An antibody Fv against FliW

The target is flagellar assembly factor FliW from Candidatus Paracaedibacteraceae.

Target sequence: MNCETLSIPMTNPHLSERRVIMPQGIIGFGDIQHYTLTPLVLGEGTGLFWELQSVEDMDTSFILMSLPRLKIGETTISDLDFAAAIKHLGINPGDVETYLIISIEMDARGEKTVTANIRAPFVFHSASNRGWQVVLSDPKYPMAQVI

Starting Fv, each chain numbered sequentially: VH: QVQLTESGPGLVAPSQSLSITCTVSGFPLSEVAVHWVRQPPGKGLEWLVVISKFGRESYNSALKSRLSISKDNSKSQVFLKMNSLQTDDTAMYYCARLSKYNYWGQGTTLTVSS VL: DIELTQSPATLSVTPGDSVSLSCRASQSVRKFLHWYQQKSHESPRLLIKYATKLESGIPSRFSGSGSGTDFTLSINSVETEDFGMYFCQQSYSLPFTFGGGTKLEIK

Backbone model:
């Protein structure tokens, strides 16, 4: 992933903050519906990262990575699979921003593994300020792809 | 036992810089957001800054040019720095967890005086 | 920034009276408004969270109401331990903000 493609205004981070209402929440956090979506700088680099922060609980938040054109590395989510996954929402695939939830795990020796959940992307419909975590049906999409 | 404990210099001259440390226990700092709030003597509460669990910083708009926050998860410490101190920066300084769980430190007094 | 305006600034009452304290937001904060009590030489103590939810360990004579821009803290039959400062705080939008406070004092 190329960090130079990330364009985050660093002088006024709260001006780039967006409200997100998630009617069904994040999987495992279905009771939390109100979030903010704000650009996030990790380490020295600038990536395609955002913080999805619960308004209801300041201690609940997720790291998201932007997924323009449904591609991450050599993996591509097919347009047909994506359209099928969001069909029940009644919104056009071209009208949403797509993100992956990132996990950072450390082993006992301090080695970091960064994974992306390709199986269950987060989609944001900016026209309605609504977001959903949707599930791709095909098992070829991994839940924890190393990146 | 959840605890937050502030430590700072107590007395500082005008124009100098403040450094205050919040030491937390009873929870991993990497899993929470930590806030700083101050209170001048006999006055109300003023929110200063938060650092999120992932390190995102958000500042009081009026004080942003003079404030910085950082943390060290391995030491369970959050650091507040304020530059260009004036006498009206005299206050009690609290660190706090302002989530669905609400915890405050006991505060540390800063006096800015010649 | 979302400004919170508390009124009255001071409220003088006799123990046993029932009182209401007001907090008004400059724009909607939905339900994300919280009430604190602060006694002399103490850290603030959360009383009510999310406008209406009583915090664990807080006496039931305290209650909160409102949503959007207008919020009320009610104390039913004030006790001598209730005298002190009361602050509202919004968590809808960063930066978080506090109201200027209401002093509840003995008449």
């Amino acid at each position: 992933m190329n960090c130079e493609t990330l364009s985050i205004p660093m002088t006024n981070p709260h001006l780039s903050e967006r409200r997100v209402i998630m009617p069904q929440g994040i999987i495992g956090f279905g009771d939390i519906q109100h979030y903010t979506l704000t650009p996030l700088v990790l380490g020295e680099g600038t990536g395609l990262f955002w913080e999805l922060q619960s308004v209801e609980d300041m201690d609940t938040s997720f790291i998201l990575m932007s997924l323009p054109r449904l591609k991450i590395g050599e993996t591509t989510i097919s347009d047909l699979d994506f359209a099928a996954a969001i069909k029940h929402l009644g919104i056009n695939p071209g009208d949403v921003e797509t993100y992956l939830i990132i996990s950072i795990e450390m082993d006992a020796r301090g080695e970091k593994t960064v994974t992306a959940n390709i199986r269950a992307p987060f989609v944001f419909h900016s026209a309605s300020n609504r977001g959903w975590q949707v599930v791709l049906s095909d098992p070829k999409y991994p839940m924890a792809q190393v990146i | 036992q959840v605890q937050l404990t502030e430590s700072g210099p107590g007395l500082v001259a005008p124009s100098q810089s403040l450094s205050i440390t919040c030491t937390v226990s009873g929870f991993p700092l990497s899993e929470v957001a930590v806030h700083w709030v101050r209170q001048p003597p006999g006055k109300g509460l003023e929110w200063l800054v938060v650092i999120s669990k992932f390190g995102r910083e958000s500042y009081n708009s009026a004080l942003k040019s003079r404030l910085s926050i950082s943390k060290d998860n391995s030491k369970s410490q959050v650091f507040l720095k304020m530059n260009s101190l004036q006498t009206d920066d005299t206050a009690m300084y609290y660190c706090a967890r302002l989530s669905k769980y609400n915890y405050w430190g006991q505060g540390t007094t800063l006096t800015v005086s010649s | 920034d979302i400004e919170l305006t508390q009124s009255p600034a001071t409220l003088s009452v006799t123990p046993g009276d029932s009182v209401s304290l007001s907090c008004r937001a400059s724009q909607s904060v939905r339900k994300f408004l919280h009430w604190y009590q602060q006694k002399s030489h103490e850290s603030p103590r959360l009383l009510i969270k999310y406008a209406t939810k009583l915090e664990s360990g807080i006496p039931s004579r305290f209650s909160g109401s409102g949503s959007g821009t207008d919020f009320t803290l009610s104390i039913n039959s004030v006790e001598t331990e209730d005298f002190g400062m009361y602050f509202c705080q919004q968590s809808y939008s960063l930066p978080f903000t506090f109201g200027g406070g209401t002093k509840l004092e003995i008449k």

All structures and binding effects here are computed predictions, not measurements.

1. Modeling suggests that, with heavy Val32Ala + light Ser93Arg, the binder retains its affinity. In CDR-H1, the smaller alanine gives up most of the valine's packing against target Asp59. In CDR-L3, the arginine brings a positive charge close to target Arg19, where the serine made only glancing contact. Neither looks helpful, but the pair is tolerated, and the starting design remains the incumbent.

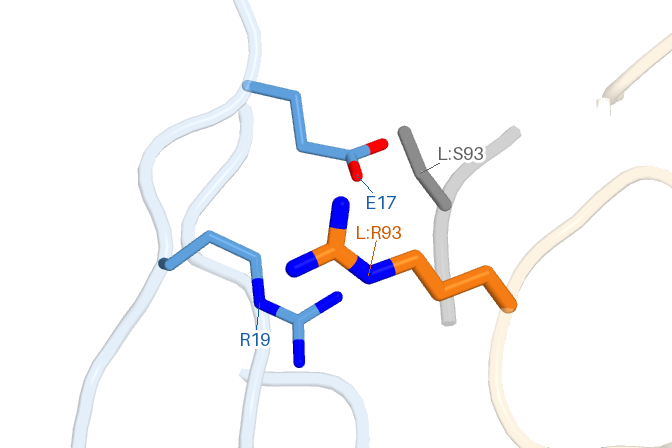
Light Ser93Arg near target Glu17 and Arg19, with the old side chain gray, the new one orange and target residues blue. Each close-up shows one of several predicted models, with close polar atoms joined by dashes; the text goes by what most predictions agree on, which may be fewer bonds.

2. Here light Tyr50Arg is predicted to keep binding steady. This CDR-L2 tyrosine lies against target Glu56 and hydrogen-bonds to its backbone. Arginine could in principle pair with the glutamate, but it hardly reaches it. The tyrosine's contacts therefore seem replaceable, though nothing is gained and the incumbent stays.

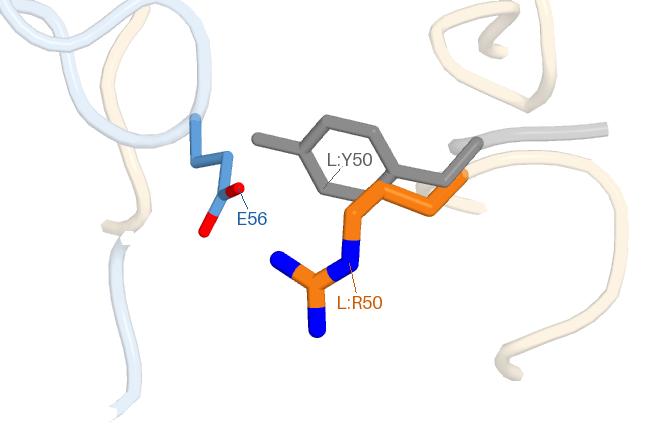
Light Tyr50Arg beside target Glu56.

3. For heavy Arg56Leu + heavy Lys100Tyr, computed binding is much weaker than the incumbent's. Heavy Arg56, in CDR-H2, rests on target Thr38 and forms a salt bridge with target Glu51, while heavy Lys100, in CDR-H3, lies against target Asp57. Removing both positive charges from an acidic surface is a plausible cause, but the candidate has no reliable pose to inspect and is dropped.

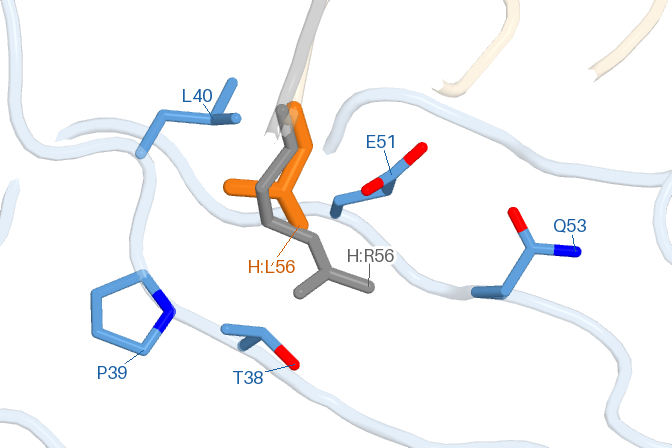
Heavy Arg56Leu with target Thr38, Pro39, Leu40, Glu51 and Gln53.

4. With heavy Ser99Asp + light Tyr92Trp, the modeled binder loses much of its affinity. The CDR-H3 serine hydrogen-bonds to target Asp59, and its replacement puts a carboxylate near both that residue and target Asp57. In CDR-L3, tryptophan keeps the tyrosine's backbone hydrogen bond to target Arg19 and extends its packing to target His34 and Val55. Charge repulsion is the likelier culprit, although the pairing leaves that unproven. The incumbent holds.

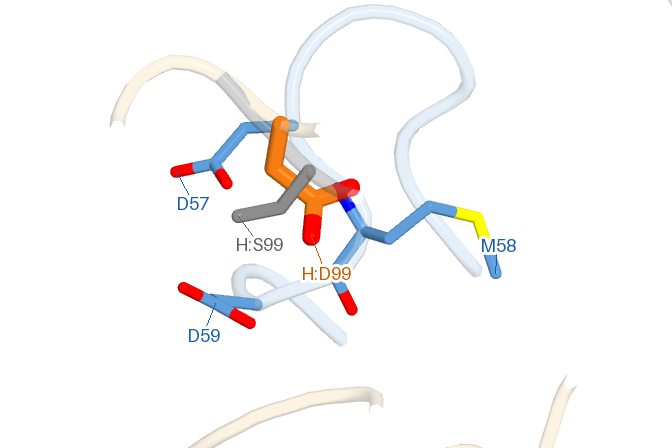
Heavy Ser99Asp beside target Asp57, Met58 and Asp59.

5. Light Tyr92Asp raises predicted binding. The tyrosine's packing and backbone hydrogen bond to target Arg19 give way to a salt bridge with the same residue. Light Arg30 now also sits near that arginine, but the new charge pairing apparently outweighs any repulsion. This candidate becomes the incumbent.

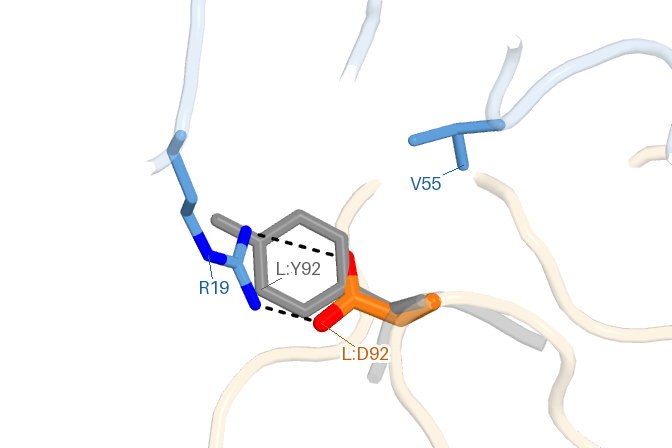
Light Tyr92Asp with target Arg19 and Val55.

6. Binding is next assessed for heavy Arg56Leu + heavy Ser58Tyr, and is predicted to be far weaker. Leucine keeps the arginine's packing on target Thr38, Leu40 and Glu51 but cannot form its salt bridge. The tyrosine, at a CDR-H2 position that had no stable contact, hydrogen-bonds to target Thr36, Thr38 and Glu51. The pose also shifts, and heavy Lys53 loses its hydrogen bond to the backbone of target Asp59. The new contacts apparently cannot make up for these losses, so both changes are discarded.

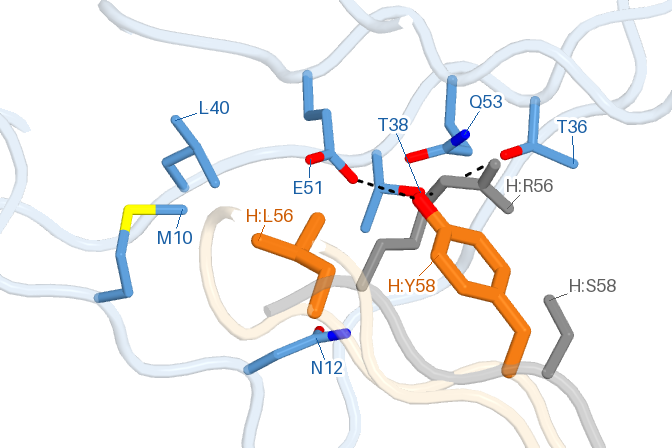
Heavy Arg56Leu + heavy Ser58Tyr, with the old binder laid onto the new pose, among target Met10, Asn12, Thr36, Thr38, Leu40, Glu51 and Gln53.

7. Modeling suggests that, with heavy Glu31Gly + heavy Ser52Thr, the binder gains affinity. In CDR-H2, threonine keeps the serine's hydrogen bond to target Glu51 and adds packing against it. In CDR-H1, position 31 only grazes target Asp59 either way, but glycine removes a negative charge from its neighborhood. Heavy Lys100 also gains a backbone hydrogen bond to target Asp57. Either change could be responsible, and both pass into the new incumbent.

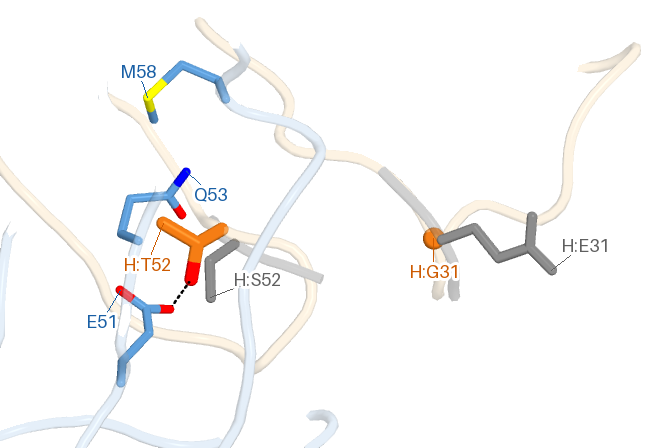
Heavy Ser52Thr + heavy Glu31Gly with target Glu51, Gln53 and Met58.

8. Here light Asp92Glu lowers predicted binding. Glutamate preserves the salt bridge with target Arg19 and even adds packing, so the contacts do not explain the loss. The longer, more flexible side chain may cost more to hold in place. Aspartate is kept.

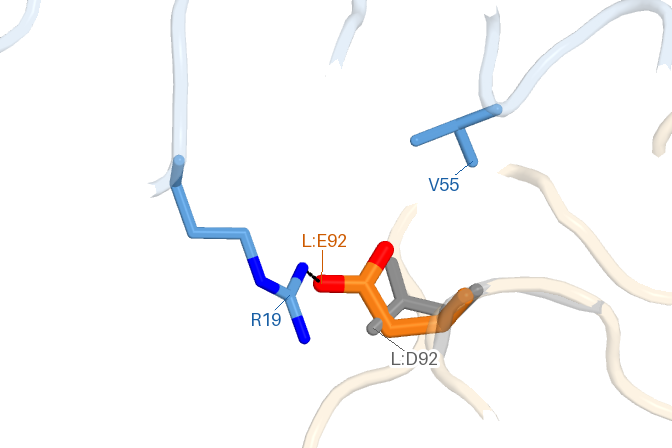
Light Asp92Glu with target Arg19 and Val55.

9. The candidate carrying heavy Ala33Tyr + heavy Phe54Tyr is expected to bind much less strongly than the incumbent. The CDR-H1 alanine sits against target Met58, with its backbone hydrogen-bonded to target Asp59. The CDR-H2 phenylalanine covers target Leu40, Ser61, Phe62 and Ile63. A ring may not fit at the first site, and a hydroxyl may be unwelcome at the largely hydrophobic second. No dependable pose emerges to settle it, and neither change is kept.

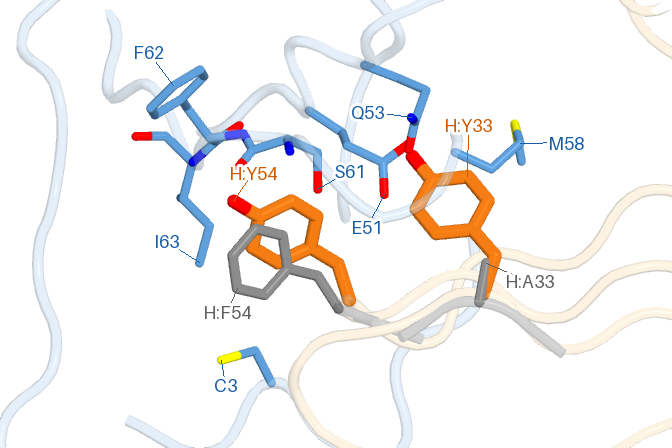
Heavy Phe54Tyr + heavy Ala33Tyr, laid onto the earlier design's pose, with target Cys3, Glu51, Gln53, Met58, Ser61, Phe62 and Ile63.

10. With heavy Arg56Gln + light Phe32Leu, modeled affinity falls sharply. Glutamine hydrogen-bonds to target Thr38 and Glu51, but the salt bridge is gone, as is the hydrogen bond from heavy Thr52 to that glutamate. In CDR-L1, leucine reaches only target Glu56, whereas the ring also covered target His34 and Val55. Both sites plausibly contribute, and the incumbent stands.

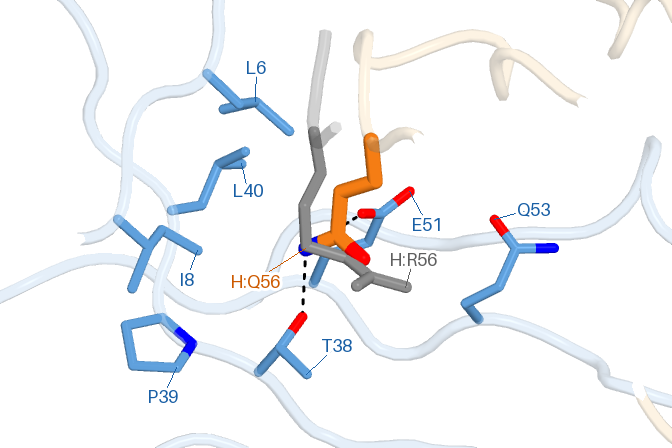
Heavy Arg56Gln with target Leu6, Ile8, Thr38, Pro39, Leu40, Glu51 and Gln53.

11. Heavy Glu57Met leaves predicted binding about level. This CDR-H2 glutamate has no lasting contact with the target, and methionine merely brushes target Pro9. The position seems too peripheral for this swap to matter, and the change is not adopted.

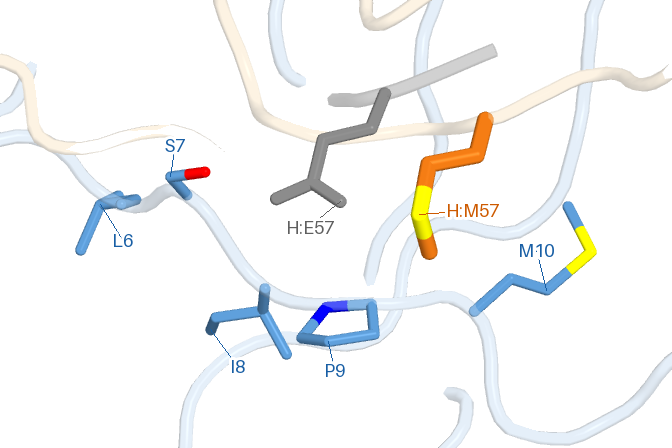
Heavy Glu57Met near target Leu6, Ser7, Ile8, Pro9 and Met10.

12. For heavy Lys53Thr + heavy Arg56Tyr, computed binding is far below the incumbent's. The CDR-H2 lysine hydrogen-bonds to the backbone of target Asp59 and rests on target Ser61, and threonine is probably too short to do the same. Tyrosine cannot reproduce the arginine's salt bridge with target Glu51. The pose is too uncertain to confirm either explanation, and the candidate is set aside.

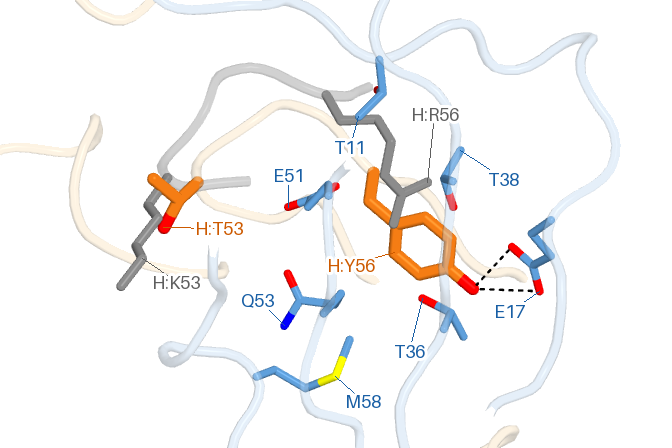
Heavy Arg56Tyr + heavy Lys53Thr with target Thr11, Glu17, Thr36, Thr38, Glu51, Gln53 and Met58.

13. Modeling suggests that, with heavy His35Glu + light Arg30Val, the binder loses a great deal of affinity. In CDR-L1, valine removes the like charge near target Arg19, which ought to help. In CDR-H1, however, glutamate abandons the histidine's packing on target Met58, and heavy Lys100 loses its backbone hydrogen bond to target Asp57. An acid beside the methionine is the more natural suspect, though it is not tested alone. The incumbent is unchanged.

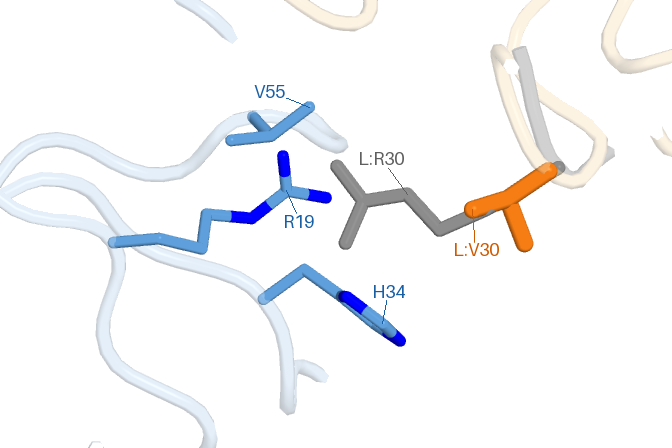
Light Arg30Val with target Arg19, His34 and Val55.

14. Here heavy Leu98Tyr is predicted to lower binding. The CDR-H3 leucine scarcely meets target Met58, while tyrosine packs against it and adds a hydrogen bond between their backbones. In exchange, heavy Ser99 loses its packing on target Met58 and its hydrogen bond to target Asp59, and heavy Lys100 loses its backbone bond to target Asp57. The ring seems to gain its contacts at its neighbors' expense, so leucine stays.

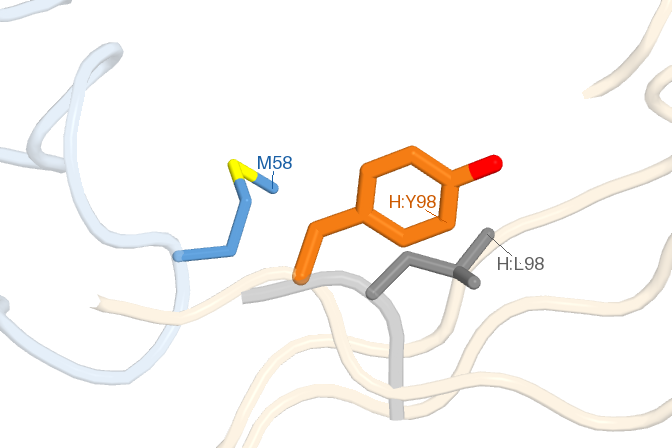
Heavy Leu98Tyr beside target Met58.

15. Binding is assessed for heavy Ser99Gln + light Ser91Val, and is predicted to be much weaker. Glutamine hydrogen-bonds to the backbone of target Val55 and Met58 instead of to target Asp59. Heavy His35 comes away from target Met58, and heavy Lys100 loses its backbone bond to target Asp57. Light position 91, in CDR-L3, only skims target Val55 before and after. The contacts point toward the glutamine, without clearing the valine, and both are rejected.

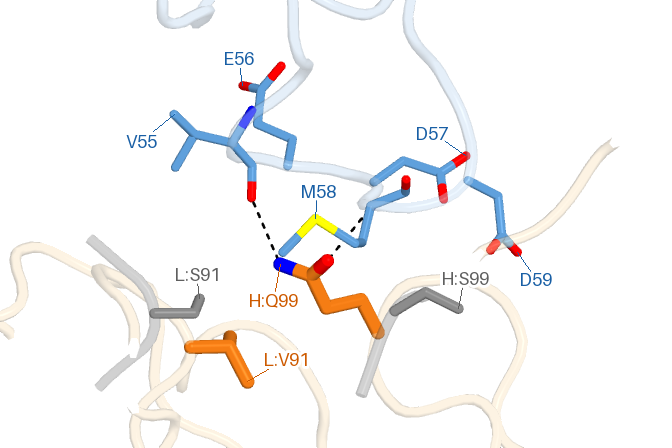
Heavy Ser99Gln + light Ser91Val with target Val55, Glu56, Asp57, Met58 and Asp59.

The best design overall is candidate 7, which carries heavy Glu31Gly + heavy Ser52Thr + light Tyr92Asp. It has a confidently modeled interface and is predicted to bind far better than the starting Fv.

Final sequence: VH: QVQLTESGPGLVAPSQSLSITCTVSGFPLSGVAVHWVRQPPGKGLEWLVVITKFGRESYNSALKSRLSISKDNSKSQVFLKMNSLQTDDTAMYYCARLSKYNYWGQGTTLTVSS VL: DIELTQSPATLSVTPGDSVSLSCRASQSVRKFLHWYQQKSHESPRLLIKYATKLESGIPSRFSGSGSGTDFTLSINSVETEDFGMYFCQQSDSLPFTFGGGTKLEIK

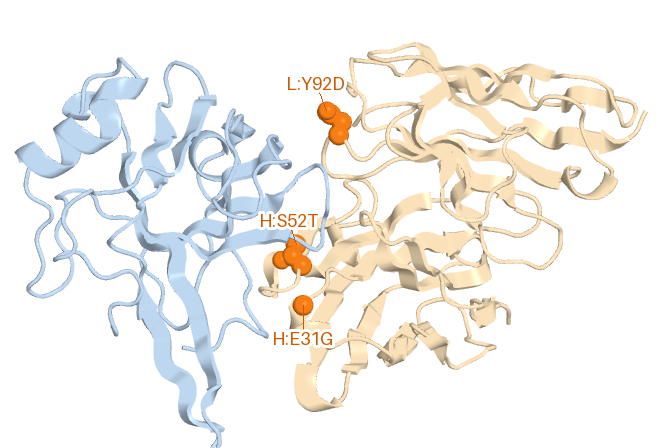
The whole final complex, with the target pale blue, the binder pale orange and side chains that differ from the start as orange spheres.

The predictions favor a binder that complements the target's acidic loop from Glu56 to Asp59 without crowding it. Heavy Arg97 forms a salt bridge with target Asp59, heavy Ser99 offers it a small hydroxyl, and heavy Lys53 and Lys100 hydrogen-bond to the loop. Heavy Ala33, heavy His35 and light Phe96 surround target Met58. Candidates that add bulk at heavy 33, 98 or 99, or an acid at heavy 35 or 99, all lose predicted affinity, although only the change at 98 is tested alone. The favored design also lacks the acid at heavy 31.

On the neighboring strands, target Glu51 appears to want arginine at heavy 56, supported by a hydroxyl at heavy 52, which is threonine in the best design. Every candidate lacking that arginine fares far worse, though each carries a second change. The favored design keeps phenylalanine at heavy 54, over target Leu40, Phe62 and Ile63, and at light 32, over target His34 and Val55.

The clearest single preference is for a short acid at light 92 facing target Arg19, where aspartate is predicted to beat both tyrosine and glutamate. Light 50 and heavy 57 tolerate the changes tried, without benefit. Above all, the predictions argue against buying extra contacts at the cost of the charge pairs and hydrogen bonds already in place.